Interviewer: The target is a translational machinery protein from Burkholderiales: MLSNHVVAWIDHAQAHVIHFNPEAAETEVIKTHSSHPHNKSNANTAESTHYFNAVASALDGAREILLVGPGLEKQAFMKHLEQHHHGVAKCVMGVETVDHPTDGQLLKYARKYFLKVDQML

The starting nanobody, numbered sequentially along its chain, is: QWQLVESGGGLVQAGGSLRLSCTASGFSLENKIVGWYRQTAGNEREWVAFINAVDYTKYADSVKGRFTISRDNAKNTVYLQMNSLKPEDTAVYYCAAAATIEGEGGIYWGQGTPVTVSS

Predicted starting complex, target first:
């Protein structure tokens, strides 16, 4: 599906990426390979980079992106995009705190968000 | 409680410059979409400029090359630098941010700051 809008919910363990247009939506889930107990601290840099690159690949080609999540991972991911994925980074419209939604709730939130953003343009 | 406050408006001669500020309290403008708008009496509010999460900017055709939007995260402030001002730039200027405050996503507006450009 070619889409203008994407929302990505991201935490330390997984990302839910929804590509959508007015008529349809497609969801992709990207999980980190590191599910071991050592996740109490900052993620392993090599593991975090692999995970973030996978999420960035899922965002490639999107025109407008909303990044959301419950904690600090969305900020770390945004910094990763700024450093390594400039084309994706420039398409990020906002970074917002959203706690553990279902995919349906995430899509509804994103549709509402982009209706508002489009009104601002 | 949150607040979004414009300042820096005033009276200026044509050809002059003004710098408007849009300062947030109670929430962060960092990585948020912020826009500037203006409204003359009897007309609908018109969009002027926009800055996205990574400081990518867009401008209305009527202000391109004269106005610059920028962000200072340390001051939680977005600026509109207005140069080469014309009488038709006379309006009340508003800033707005797309943000989530207390779990509620929305567009949050300031009160406006009046700008008058005399010929």
């Amino acid at each position: 599906m070619l889409s203008n809008h994407v929302v990505a919910w991201i935490d330390h363990a997984q990302a839910h990426v929804i590509h959508f247009n007015p008529e349809a939506a497609e969801t992709e889930v990207i999980k980190t390979h590191s599910s071991h107990p050592h996740n109490k601290s900052n993620a392993n840099t090599a593991e975090s980079t692999h995970y973030f690159n996978a999420v960035a690949s899922a965002l490639d080609g999107a025109r407008e992106i909303l990044l959301v999540g419950p904690g600090l991972e969305k900020q770390a991911f945004m910094k990763h995009l700024e450093q390594h994925h400039h084309g994706v980074a420039k398409c990020v419209m906002g970074v917002e705190t959203v706690d553990h939604p279902t995919d349906g709730q995430l899509l509804k939130y994103a549709r509402k968000y982009f209706l508002k953003v489009d009104q601002m343009l | 409680q949150w607040q979004l406050v414009e300042s820096g408006g005033g009276l200026v001669q044509a050809g002059g410059s003004l710098r408007l500020s849009c300062t947030a309290s109670g929430f962060s403008l960092e990585n948020k979409i912020v826009g500037w708008y203006r409204q003359t009496a009897g007309n609908e509010r018109e969009w002027v400029a926009f800055i996205n999460a990574v400081d990518y900017t867009k401008y209305a055709d009527s202000v391109k090359g004269r106005f610059t939007i920028s962000r200072d995260n340390a001051k939680n402030t977005v600026y509109l630098q207005m140069n080469s001002l014309k009488p038709e730039d006379t309006a009340v200027y508003y800033c707005a941010a797309a943000a989530t405050i207390e779990g509620e996503g929305g567009i949050y507006w300031g009160q406006g700051t009046p700008v008058t450009v005399s010929s």

Designer: All structures and effects on binding here are computed, not measured.

Interviewer: Take A98→L in the binder's CDR3, where alanine rests against target Y113. Does this mutant hold the target more tightly?

Designer: Seemingly yes, by prediction, and it becomes the working design. Leucine keeps Y113 and reaches target K116, V117 and M120, although binder A53 loses a backbone hydrogen bond to target V92. The larger side chain probably fills nonpolar space along the helix.

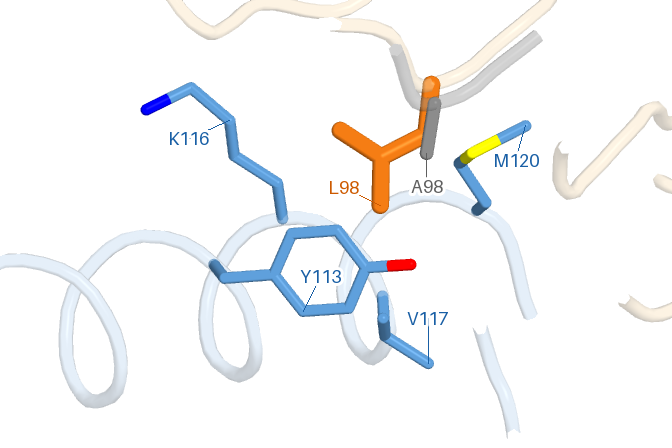
A98→L, with the old side chain in gray, the new in orange, and target Y113, K116, V117 and M120 in blue. Only one of the repeated predictions is pictured each time, with dashes for its possible hydrogen bonds; some don't hold up in repeat predictions, and the text doesn't count them.

Interviewer: Neighboring A99 only grazes target E96. Is A99→H worse at binding than the working design?

Designer: No, they are predicted to be comparable, so alanine stays. Histidine also just brushes E96. Binder L98 loses contact with target M120, and binder T100 loses its backbone hydrogen bond to E96, at no evident cost.

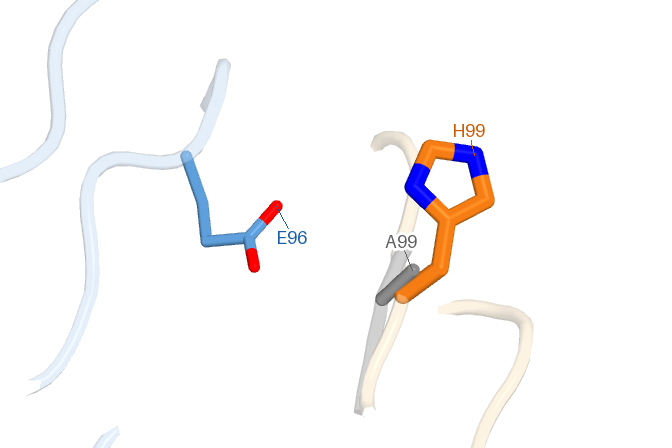
A99→H beside target E96.

Interviewer: In CDR1, K32 lies against target E96. Does K32→Y retain less affinity?

Designer: Yes, it is predicted to retain less. Tyrosine still meets E96, while binder T100 loses its backbone bond to that residue and binder G105 gains one to target K116. A bulky ring may fit poorly here, though the contacts don't settle the cause.

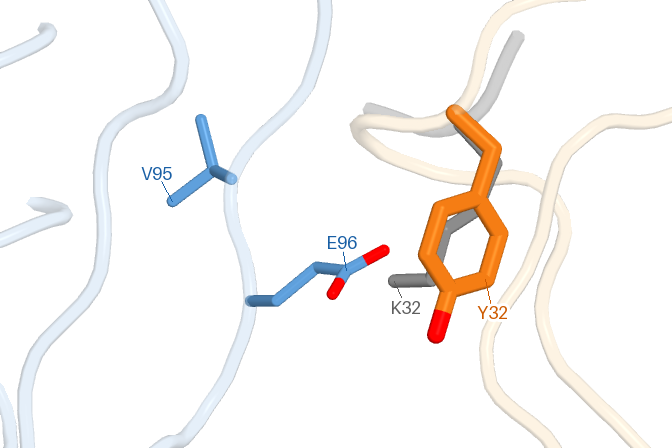
K32→Y with target V95 and E96.

Interviewer: I107 in CDR3 touches target K116, Q119 and M120. Does I107→V lose affinity?

Designer: Yes, predicted affinity is lost. Valine keeps K116 and M120 but no longer reaches Q119. One carbon shorter, it probably covers less of the helix.

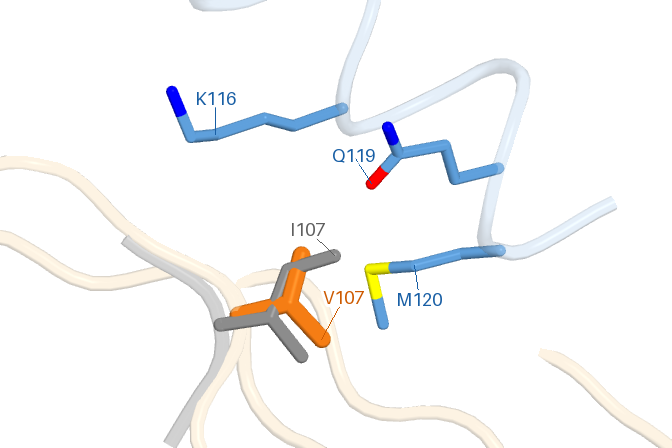
I107→V with target K116, Q119 and M120.

Interviewer: K58 in CDR2 has no lasting contact with the target. Would K58→E hurt the binder's grip?

Designer: No, binding is expected to hold steady, and lysine stays. Glutamate doesn't engage the target either, which likely explains why reversing the charge matters so little.

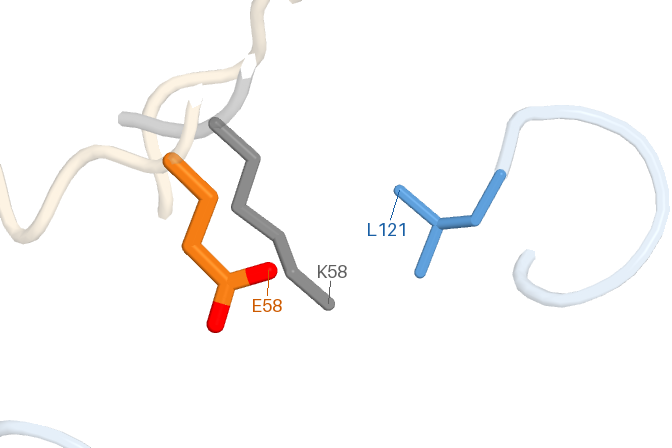
K58→E with target L121.

Interviewer: Return to K32, against target E96. True or false: K32→N binds less tightly than the working design.

Designer: True, as modelled. Asparagine makes no consistent contact, and three hydrogen bonds disappear: binder N31 to target V95, and binder T100 to target E96 and Y109. The short polar side chain may leave the neighboring loops less well supported.

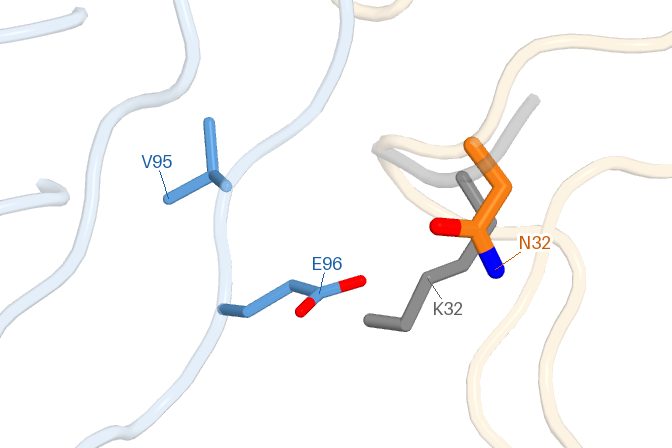
K32→N with target V95 and E96.

Interviewer: L98 nestles among target Y113, K116, V117 and M120. Does L98→I hold on more tightly?

Designer: Seemingly not; its predicted grip loosens. Isoleucine meets the same residues, while binder I33 gains target Y113 and binder I107 loses M120. Branching closer to the backbone may disturb the surrounding packing, even at the same size.

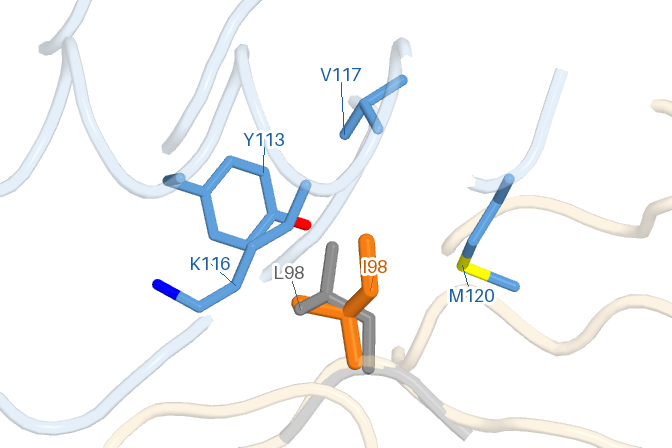
L98→I among target Y113, K116, V117 and M120.

Interviewer: A99→G removes the methyl group from a residue that only skims target E96. Is that mutant worse at binding?

Designer: Yes, it is predicted to be worse. Glycine has no stable target contact, and binder N52 loses its hydrogen bond to the backbone of target K90. Extra flexibility between binder L98 and T100 is a plausible cause.

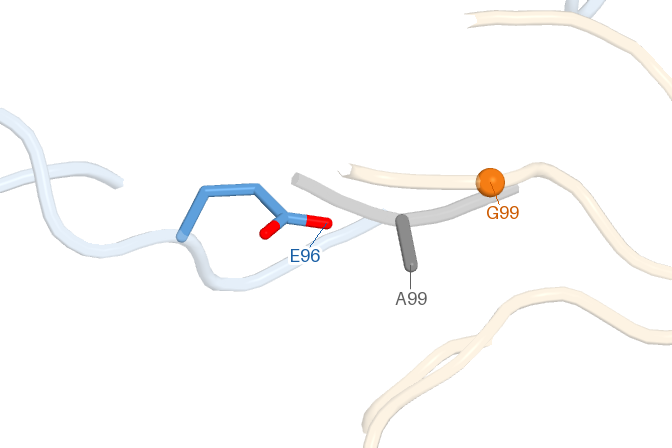
A99→G beside target E96.

Interviewer: I33 in CDR1 sits against target M93, V117 and M120. Does I33→Y retain less affinity?

Designer: No, it retains about the same computed affinity, so isoleucine stays. Tyrosine keeps M93, adds a backbone hydrogen bond to it, and trades V117 and M120 for target L121. Elsewhere, binder A53 regains its bond to target V92 and framework Y37 loses its bond to M120, among other shifts. Gains and losses appear to cancel.

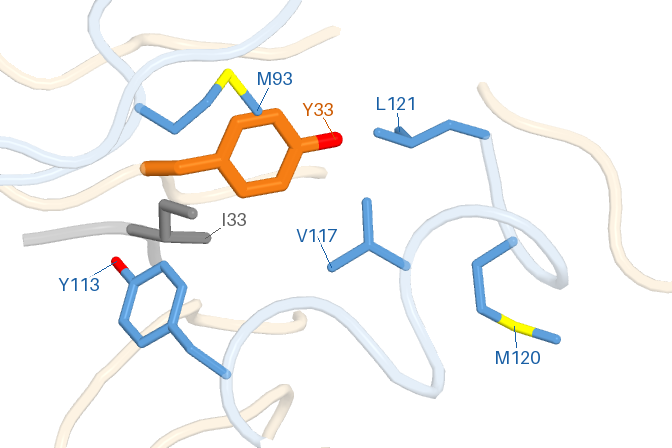
I33→Y with target M93, Y113, V117, M120 and L121.

Interviewer: L98→F puts a ring where leucine meets target Y113, K116, V117 and M120. Does it lose affinity?

Designer: Yes, the predicted loss is large. The binder can't be placed reliably, so there are no new contacts to describe. With alanine and isoleucine also behind leucine, this site seems selective for size and shape, and the ring is probably too bulky.

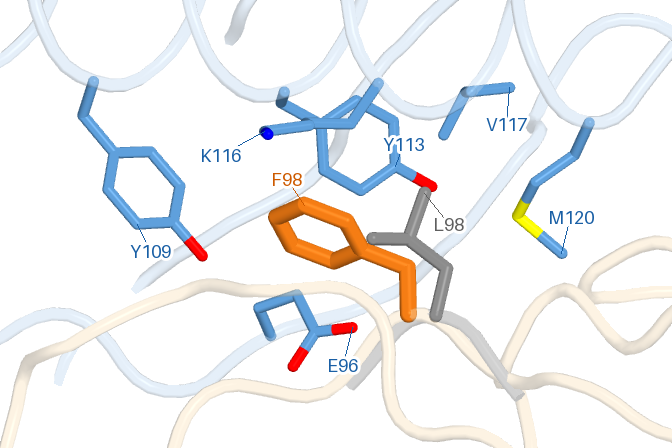
L98→F with target E96, Y109, Y113, K116, V117 and M120.

Interviewer: Would I107→D, replacing the side chain that covers target K116, Q119 and M120, hurt the grip?

Designer: Yes, it is expected to weaken binding greatly, and no trustworthy bound arrangement emerges. Despite the nearby target lysine, this spot probably needs nonpolar contact, and a charged aspartate is costly to shield from water.

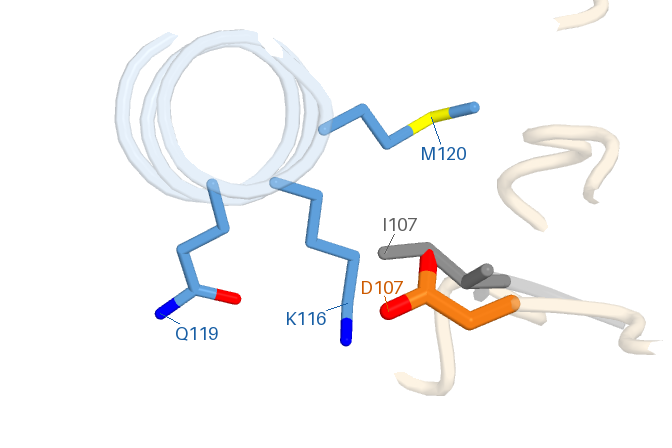
I107→D with target K116, Q119 and M120.

Interviewer: G105 in CDR3 makes only glancing contact with target K116. True or false: G105→P binds less tightly.

Designer: False; it is predicted to bind far more tightly, and the working design becomes A98→L/G105→P. Proline presses against target Y109, K112 and Y113. Binder T100 gains packing with target E96 and Y109, and binder E104 forms a salt bridge with K112. The ring likely supplies nonpolar surface while stiffening the loop in a useful shape.

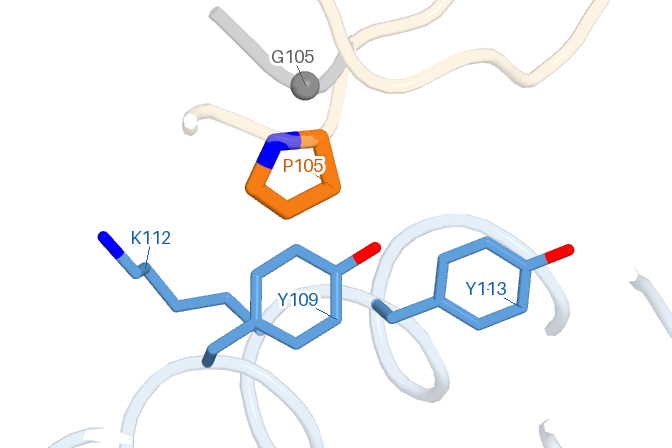
G105→P with target Y109, K112 and Y113.

Interviewer: In the same loop, G103 scarcely reaches target Y109. Does G103→A hold on more tightly?

Designer: Seemingly not; its modelled grip stays similar, and glycine is kept. Alanine is just as marginal against Y109, so the added methyl apparently has little to rest on.

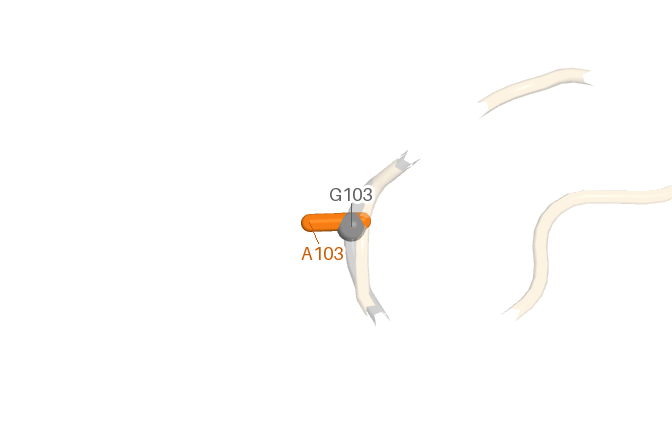
G103→A, with no target residue near enough to be drawn.

Interviewer: A53 in CDR2 touches target V92 and G94 and shares a backbone hydrogen bond with target M93. Is A53→W worse at binding?

Designer: Yes, worse by prediction. Tryptophan contacts target M78, V92 and M93 and bonds to the backbones of target A89 and V92, but the backbone pairing with M93 is gone. Accommodating the ring may pull the loop out of its close fit.

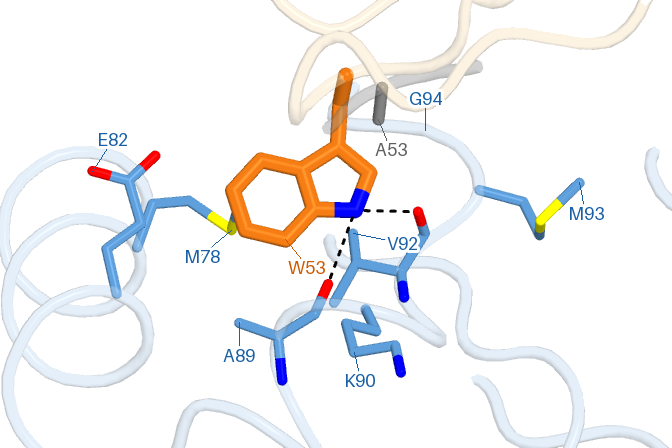
A53→W with target M78, E82, A89, K90, V92, M93 and G94.

Interviewer: Binder K32 now lies against target E96, forms a salt bridge with it, and bonds to the backbone of target V95. Does K32→I retain less affinity?

Designer: No, predicted affinity is about the same, and lysine stays. Isoleucine only brushes target M93 and E96, and binder T100 loses its packing with E96. The charge therefore seems dispensable, though the contacts don't explain why isoleucine is tolerated when tyrosine and asparagine, in an earlier working design, are not.

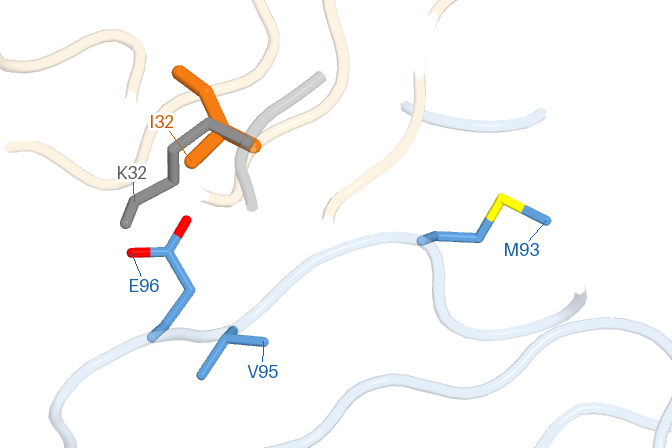
K32→I with target M93, V95 and E96.

Interviewer: I107→A trims the side chain spanning target K116, Q119 and M120. Does this mutant lose affinity?

Designer: Yes, computed affinity falls. Alanine reaches only M120, and binder I33 loses its own contact with that residue. Together with valine and aspartate, this suggests the position needs both length and nonpolar character.

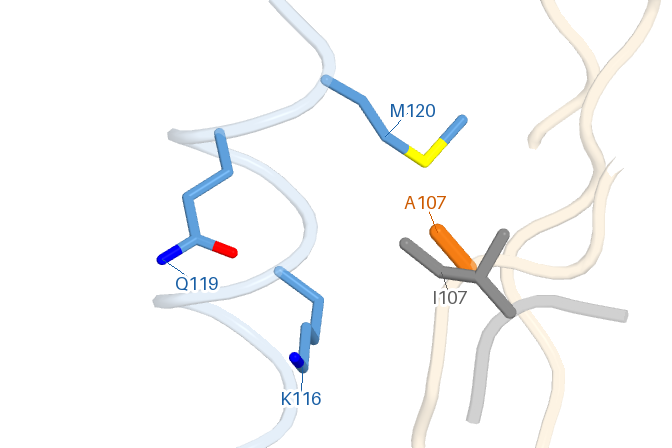
I107→A with target K116, Q119 and M120.

Interviewer: T100 in CDR3 rests against target E96 and Y109 and hydrogen bonds to both. Would T100→Y hurt the grip?

Designer: Yes, it is predicted to weaken binding. Tyrosine still touches both residues but makes neither bond. Threonine's compact shape probably lets its backbone and hydroxyl line up with their partners.

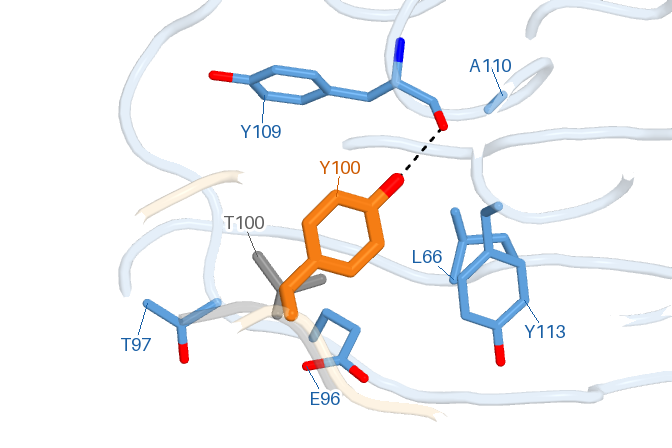
T100→Y with target L66, E96, T97, Y109, A110 and Y113.

Interviewer: V54 in CDR2 leans on target M78 and A89. True or false: V54→G binds less tightly.

Designer: False; its predicted binding is far tighter, and the substitution joins the working design. Glycine gives up those contacts and makes a backbone hydrogen bond with target V92. Binder N52 gains contact with target M93, while binder K32 loses its salt bridge. Removing the side chain probably lets the loop turn closer to the target's backbone.

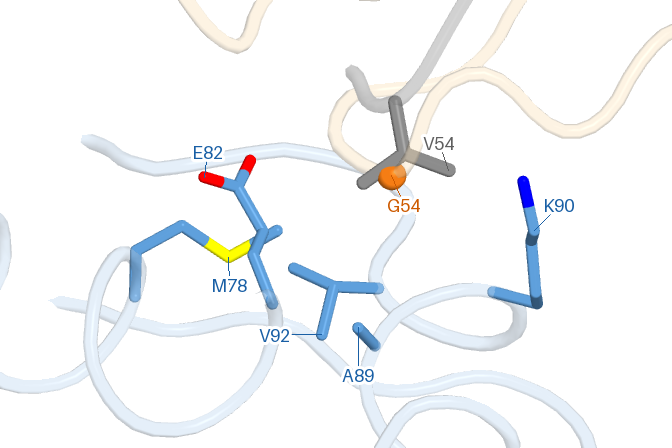
V54→G with target M78, E82, A89, K90 and V92.

Interviewer: Which design ranks highest overall?

Designer: V54→G/A98→L/G105→P, which has a confidently modelled interface and is predicted to bind far better than the start. Its sequence is: QWQLVESGGGLVQAGGSLRLSCTASGFSLENKIVGWYRQTAGNEREWVAFINAGDYTKYADSVKGRFTISRDNAKNTVYLQMNSLKPEDTAVYYCAALATIEGEPGIYWGQGTPVTVSS

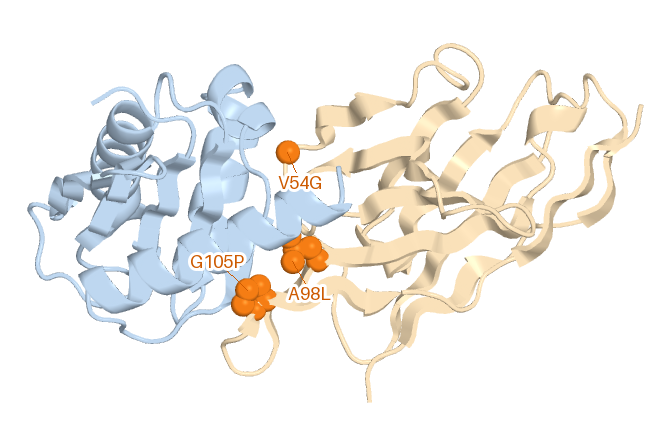
The whole final complex, with the target in pale blue, the binder in pale orange, and V54→G/A98→L/G105→P as orange spheres.

Interviewer: What does this target want from a binder?

Designer: Along the target's helical surface from Y109 to M120, the predictions favor well-fitted nonpolar side chains: leucine at binder position 98, proline at 105 and isoleucine at 107, supported by I33. Polar contacts border them, with binder T100 bonding to target E96 and Y109, binder E104 pairing with target K112, and binder Y37 bonding to the backbone of target M120.

Along target V92 to V95, they favor close backbone pairing, made by binder N31, a small A53 and glycine at 54, with binder N52 adding hydrogen bonds. Binder positions 58 and 103 tolerate the substitutions tried, as does 33, while 32 accepts lysine or isoleucine.

They disfavor aromatic bulk at binder positions 32, 53, 98 and 100, asparagine at 32, isoleucine at 98, glycine at 99, and shorter or acidic side chains at 107. Touching more of the target is not enough if the fit or the backbone hydrogen bonds suffer.